Biochemist: The target is a bacterial YCII-related domain-containing protein: MPSHPVYVVTLRFADKSRAPAHMADHNAWLQRGFEEGVFLLSGSLQPNAGGVIIAHGLARAALETRLTEDPFVSHGVVTTDIAEIAAGRTDPRLAFLTA

The starting antibody Fv, numbered sequentially along each heavy (HC) and light (LC) chain, is: VH: EVQLVESGGGLVQPGGSLRLSCAASGFTLKKFIMNWVRQAPGKGLEWVGEIVYSGKTTTTHYAESVKGRFTISRDDSKNSLYLQMNSLKTEDTAVYYCARLGVFSFFFDDDDELKAPWGQGTTVTVSS VL: DIVMTQTPLSLSVTPGQPASISCKSSQSLLLSFGSFALNWVLQKPGQSPQRLIYEASNRDSGVPDRFSGSGSGTDFTLKISRVEAEDVGVYYCMQSVYYITFGQGTKLEIK

Computed backbone of the complex, before any changes:
Amino acid sequence: MPSHPVYVVTLRFADKSRAPAHMADHNAWLQRGFEEGVFLLSGSLQPNAGGVIIAHGLARAALETRLTEDPFVSHGVVTTDIAEIAAGRTDPRLAFLTA
Amino acid sequence: EVQLVESGGGLVQPGGSLRLSCAASGFTLKKFIMNWVRQAPGKGLEWVGEIVYSGKTTTTHYAESVKGRFTISRDDSKNSLYLQMNSLKTEDTAVYYCARLGVFSFFFDDDDELKAPWGQGTTVTVSS
Amino acid sequence: DIVMTQTPLSLSVTPGQPASISCKSSQSLLLSFGSFALNWVLQKPGQSPQRLIYEASNRDSGVPDRFSGSGSGTDFTLKISRVEAEDVGVYYCMQSVYYITFGQGTKLEIK
Repeated sequence: MPSHPVYVVTLRFADKSRAPAHMADHNAWLQRGFEEGVFLLSGSLQPNAGGVIIAHGLARAALETRLTEDPFVSHGVVTTDIAEIAAGRTDPRLAFLTA
Repeated sequence: EVQLVESGGGLVQPGGSLRLSCAASGFTLKKFIMNWVRQAPGKGLEWVGEIVYSGKTTTTHYAESVKGRFTISRDDSKNSLYLQMNSLKTEDTAVYYCARLGVFSFFFDDDDELKAPWGQGTTVTVSS
Repeated sequence: DIVMTQTPLSLSVTPGQPASISCKSSQSLLLSFGSFALNWVLQKPGQSPQRLIYEASNRDSGVPDRFSGSGSGTDFTLKISRVEAEDVGVYYCMQSVYYITFGQGTKLEIK
């Protein structure tokens, strides 16, 4: 079976002031990604530079579509950048990234 | 200095209506998600709903127990928040608070924007 | 809705002794930026509620350092290292991940 790349998605603030209004729907979108098993990690880019999501288990086009559904993206709170990684060497705990 | 003051509570019969007000001073309401929270006698805190400005539109969200009967609005010129309560039930008897909740540190640049003020509350009694 | 469950619902503590209140959520309170949207609120007798802790572990200004919050994911704890008479009241945990939900409250009393 073909393996999918590992993706590093950077979310950078475009208009931070709009974030509070879309926070509930953004969090619901994020939760769905974890529940569906396509998001592996989310966190903050230090210092106060935005967010990051680690994704795996889907094609790049499917990830791009999913990102357009993020209310932070659709309402101009953040912009996204996707770094696509062909996973190589991993810690044993992350061996599933190379399968 | 940052203050919220509720008013408009009183005694009303079931099926009646009442409008609560919340006047803000020391900050601009429109910049924040504003909430109504109520507390029935001897009970815990219950979220009623919120109003938020998205940079384009104003939206509201409500707890299921009040949806369709309560409406939250804001008058930016008076820096005031309102709760219109219609079709009141005895279960709506409570102290009603307005509050600034859900503040997130990485979205705000100022310490004053991290404050979470509550008003003193206004009492609504719904009884025959 | 995210359900917030507090234990215990009532706590009676000898002055100077520690107290601990647990709050469990029905889903993760982790935000996309690595913070937990879990707050602790105290309502002293006859007063309006006031926030003590935001983002699970940050004390509000003026809150004594004997109060501490901890936890992650779905499990959170408020600790008071040494209870004083002024600490009496009802403690609520509150989530702000998806709108607002409060726990049932924990009444703290002095023995």

Structural biologist: Every structure and binding effect here is computed, not measured.

Biochemist: Give me a call on HC F107D with LC G34S: keep, cut, or indifferent?

Structural biologist: HC Phe107 nestles among target Phe13, Lys16, Ala19, Met23 and Phe72; LC Gly34 grazes target Gly43 and Ser44. Cut; predicted binding worsens. No reliable pose emerges, but burying a carboxylate in that greasy patch is probably costly.

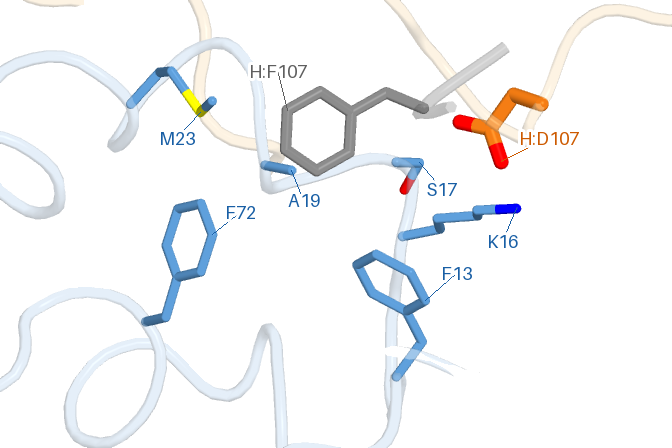
HC F107D overlaid on the parent pose near target Phe13 and Met23, with the old side chain gray, the new orange and target residues blue. Throughout, dashed lines are the polar contacts of just the one model drawn; some don't hold up in repeat predictions, and the text doesn't count them.

Biochemist: Relative to the parent sequence, is the HC V52H, LC S32F variant tighter or looser?

Structural biologist: HC Val52 touches target Ala21, and LC Ser32 hydrogen-bonds to target His26. Looser, by prediction. The geometry is uncertain, though phenylalanine cannot replace a hydroxyl's hydrogen bonding and may crowd the site.

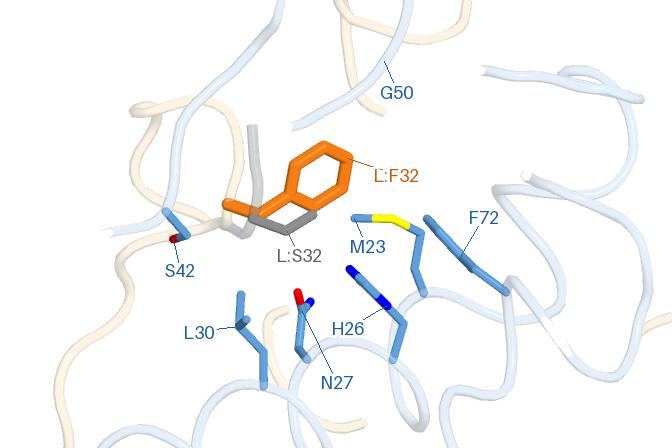
LC S32F beside target His26 and Asn27.

Biochemist: Is HC F106D with LC F33Q likely to make the binder stickier?

Structural biologist: Both rings contact target Phe13. HC Phe106 also makes a backbone hydrogen bond to target Lys16, while LC Phe33 reaches target Ser44, Gly50, Gly51 and Phe72. No, it is predicted to be less sticky. No pose is dependable, but two polar replacements plausibly sacrifice hydrophobic burial.

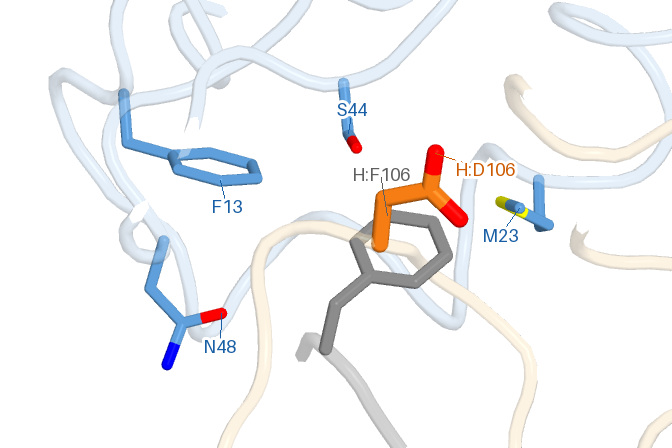
HC F106D overlaid on the parent pose near target Phe13 and Asn48.

Biochemist: Your call on HC F106W with LC Y98K?

Structural biologist: HC Phe106 leans on target Phe13, and LC Tyr98 covers target Ala24 and Ala28. Cut; modelled binding worsens. Placement is unclear; tryptophan may be too bulky, or lysine a poor cover for those helical alanines.

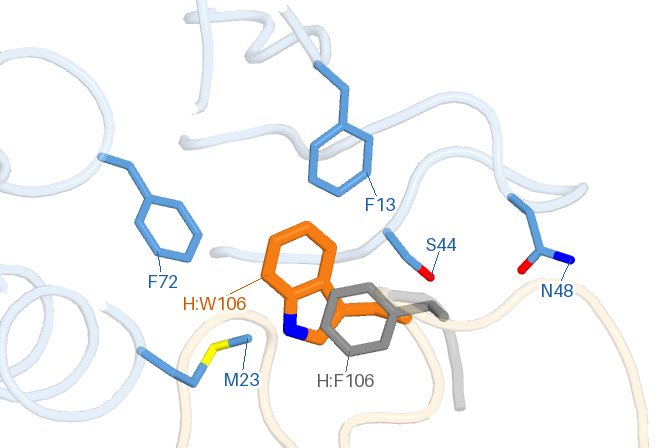
HC F106W near target Phe13, Met23 and Asn48.

Biochemist: Tighter or looser with HC S54D and LC L30F?

Structural biologist: HC Ser54, in CDR-H2, skims target Arg18, Ala21 and His22; LC Leu30, in CDR-L1, hardly reaches target Ser42. Predicted tighter, so both mutations enter the parent sequence. HC Asp54 forms a salt bridge and backbone hydrogen bond with target Arg18 and hydrogen-bonds to His22. LC Phe30 lies against target Ser42 and Gly43. Elsewhere, LC Gln27 gains contact with target Gln31, and LC Phe33 with target Val78. Charge pairing and broader strand coverage could both contribute.

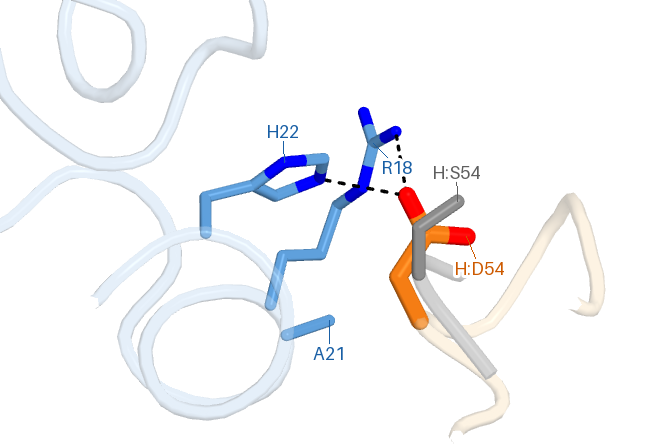
HC S54D beside target Arg18, Ala21 and His22.

Biochemist: Are HC F104Y and F108Y likely to make it stickier?

Structural biologist: These CDR-H3 rings rest on target Met23 and Pro20, respectively. Yes, predicted stickier, and both carry forward. HC Tyr104 retains its contact, while HC Tyr108 only brushes the proline. The contacts don't explain the gain.

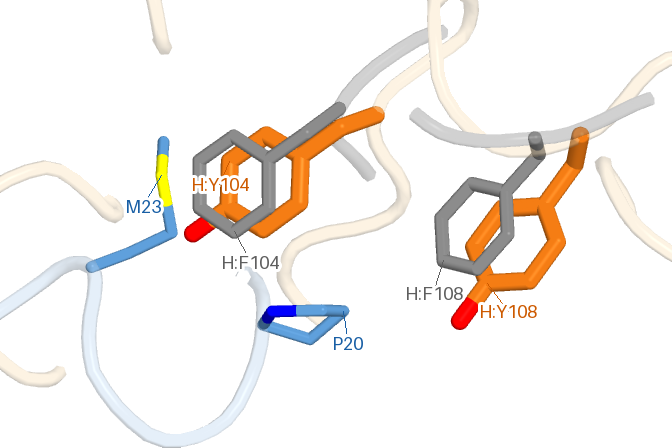
HC F104Y and F108Y near target Pro20 and Met23.

Biochemist: Keep, cut, or indifferent on HC F107N with LC S32R?

Structural biologist: HC Phe107 now contacts target Phe13, Lys16, Ala19, Pro20 and Met23; LC Ser32 still bonds to target His26. Cut; predicted binding worsens sharply, with no trustworthy pose. Asparagine may be too polar for its patch, and arginine too large for the serine's place.

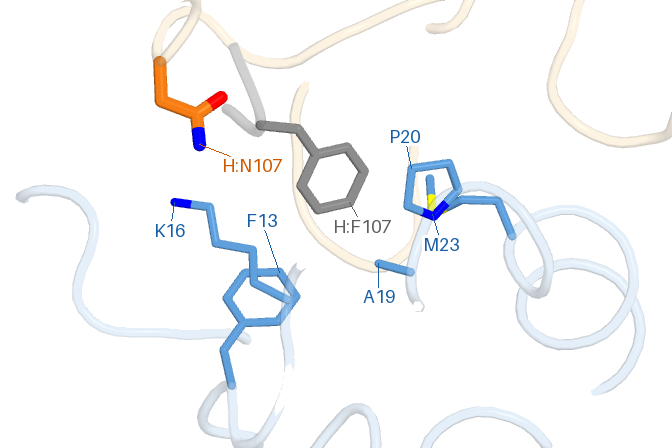
HC F107N overlaid on the parent pose near target Phe13, Ala19 and Pro20.

Biochemist: Is the variant with HC D54P, Y104F and F107S tighter or looser?

Structural biologist: HC Asp54 engages target Arg18 and His22, HC Tyr104 meets target Met23, and HC Phe107 covers the target's Phe13 patch. Far looser, as computed. The arrangement is unresolved, but proline cannot form the salt bridge and serine offers little nonpolar surface.

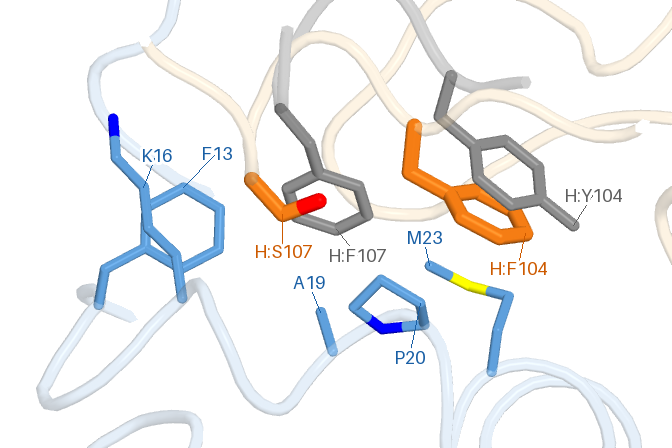
HC F107S and Y104F near target Phe13, Pro20 and Met23.

Biochemist: Would HC F106S with LC F33D make it stickier?

Structural biologist: HC Phe106 contacts target Phe13 and Lys16; LC Phe33 sits among target Leu11, Phe13, Gly50, Gly51, Phe72 and Val78. No, expect it to be much less sticky. Without a credible pose, I can only infer that this hydrophobic pocket disfavors a charge.

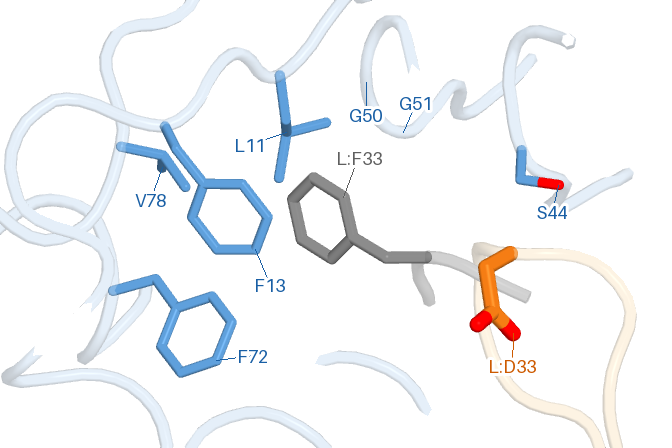
LC F33D overlaid on the parent pose among target Leu11, Phe13, Phe72 and Val78.

Biochemist: What's the call on HC F107M with LC L31F and F33R?

Structural biologist: HC Phe107 and LC Leu31 share target Met23, and LC Phe33 fills that same pocket. Cut; computed binding is far worse, and no pose is convincing. Burying arginine is my main suspect, although none of these mutations is isolated.

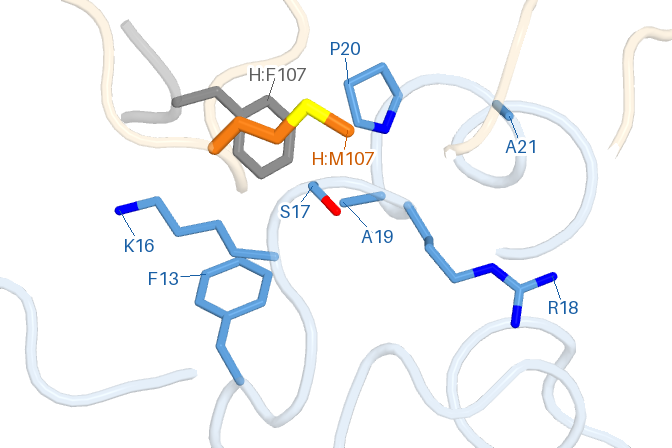
HC F107M overlaid on the parent pose near target Phe13, Lys16 and Ala19.

Biochemist: Tighter or looser with HC I33V, V52F and Y108M?

Structural biologist: HC Ile33, in CDR-H1, presses on target Pro20, which HC Tyr108 grazes; HC Val52 meets target Ala21. Predicted much looser. HC Phe52 spans both target residues, but HC Val33 scarcely reaches the proline and HC Met108 has no stable contact. HC Phe106 gains target Ser44 and Gly50, and HC Phe107 gains target Phe72, yet the salt bridge to target Arg18, backbone bond to Lys16 and contact with Gln31 disappear. The reshaped surface may shift the binder off those partners.

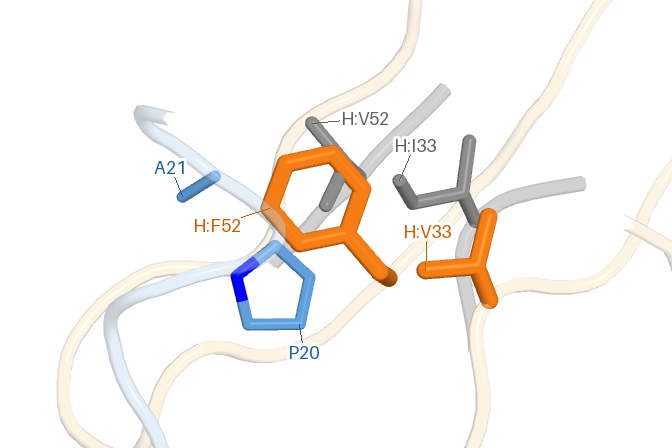
HC V52F and I33V beside target Pro20 and Ala21.

Biochemist: Are HC F106Q and F107L with LC L31W likely to make it stickier?

Structural biologist: Both phenylalanines contact target Phe13 and Lys16, with HC Phe107 extending to target Ala19, Pro20 and Met23; LC Leu31 touches only that methionine. Yes, predicted stickier, and all three join the parent sequence. HC Gln106 keeps the backbone bond to target Lys16 and adds a hydrogen bond to Asn48. HC Leu107 covers target Phe13, Ala19 and Pro20, while LC Trp31 bridges target Phe13 and Met23. The indole may replace lost aromatic packing while glutamine supplies a polar contact.

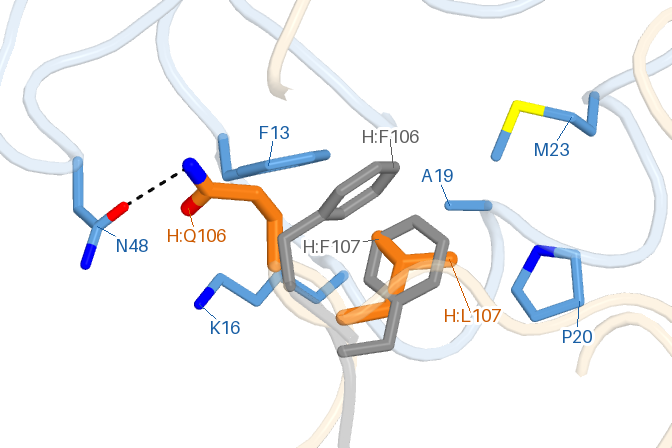
HC F107L and F106Q near target Phe13, Lys16 and Asn48.

Biochemist: Give me a call on HC D54E with K56D.

Structural biologist: HC Asp54 holds target Arg18 and His22; HC Lys56 just brushes that arginine. Indifferent; predicted binding is about flat, so the parent sequence stays. HC Glu54 bonds to target His22 and touches Ala21 but lacks the salt bridge, and HC Asp56 finds no steady partner. New packing, including HC Val52 against target Pro20, may offset the loss.

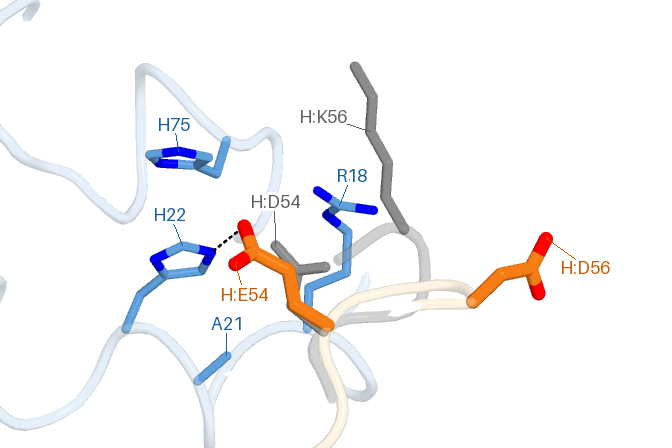
HC D54E and K56D near target Arg18, Ala21 and His22.

Biochemist: Is the HC L107Q, LC V97Y variant tighter or looser?

Structural biologist: HC Leu107 lies on target Phe13, Ala19 and Pro20; LC Val97, in CDR-L3, touches target Asn27 and makes a backbone bond to it. Looser, as modelled. LC Tyr97 preserves both interactions, and LC Gln27 gains a hydrogen bond to target Gln31. However, HC Gln107 loses target Phe13, HC Gln106 its bond to target Asn48, and LC Ser32 its packing against target His26. Polarity at HC 107 probably unsettles the hydrophobic center.

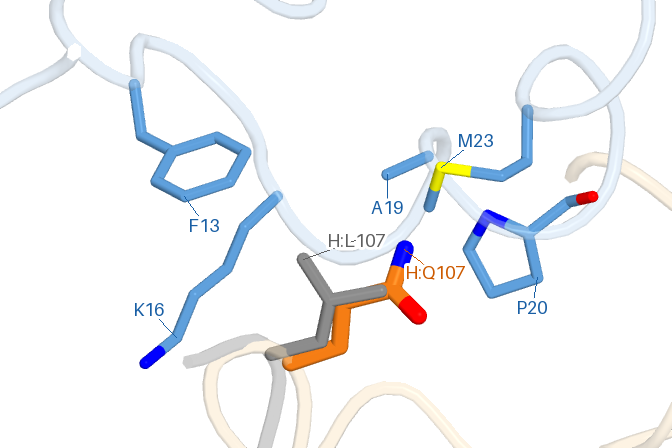
HC L107Q near target Phe13, Ala19 and Pro20.

Biochemist: Would HC Q106F with LC Y99L make it stickier?

Structural biologist: HC Gln106 bonds to target Lys16 and Asn48; LC Tyr99 rests on target Ala24. No, predicted far less sticky. HC Phe106 keeps the backbone bond and reaches target Phe13 but gives up Asn48. LC Leu99 makes no lasting contact, and HC Leu107 loses target Phe13 and Ala19. The restored ring may crowd the repacked center, though the missing tyrosine could matter too.

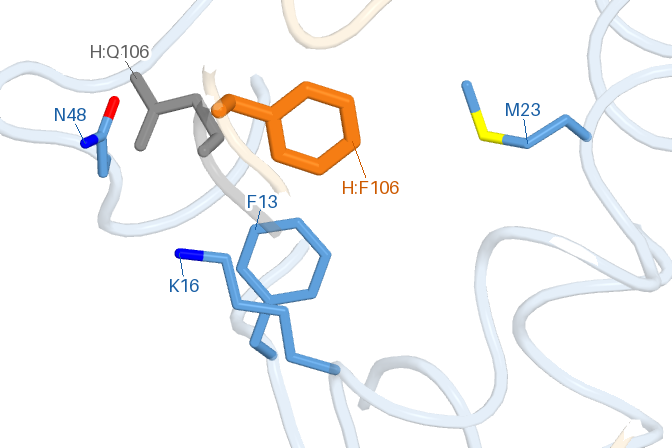
HC Q106F near target Phe13, Lys16 and Asn48.

Biochemist: Which sequence ranks best overall?

Structural biologist: The variant carrying HC S54D, F104Y, F106Q, F107L and F108Y with LC L30F and L31W. Its modelled interface is confident, and its predicted binding far exceeds the start's: VH: EVQLVESGGGLVQPGGSLRLSCAASGFTLKKFIMNWVRQAPGKGLEWVGEIVYDGKTTTTHYAESVKGRFTISRDDSKNSLYLQMNSLKTEDTAVYYCARLGVYSQLYDDDDELKAPWGQGTTVTVSS VL: DIVMTQTPLSLSVTPGQPASISCKSSQSLFWSFGSFALNWVLQKPGQSPQRLIYEASNRDSGVPDRFSGSGSGTDFTLKISRVEAEDVGVYYCMQSVYYITFGQGTKLEIK

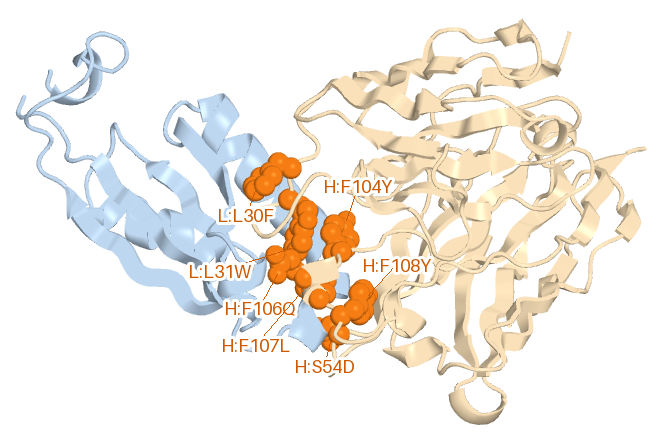
The final complex, with the target pale blue, the binder pale orange and side chains differing from the start as orange spheres.

Biochemist: What does this target want from a binder?

Structural biologist: The predictions favor hydrophobic cover around target Phe13: an aromatic LC Phe33 in the pocket, and nonpolar HC Leu107 combined with broad LC Trp31. Nearby, they favor rings at LC 30 against the target's strand, HC 104 on target Met23, and LC 98 and 99 over target Ala24.

Polar partners complete the fit: HC Asp54 for target Arg18 and His22, HC Gln106 for target Asn48, and small LC Ser32 for target His26, plus backbone bonds to target Lys16 and Asn27.

Avoid polar or charged side chains at HC 107 and LC 33, and be wary of bulk at LC 32 and HC 52. Because the mutations come in groups, each single-position preference remains an inference.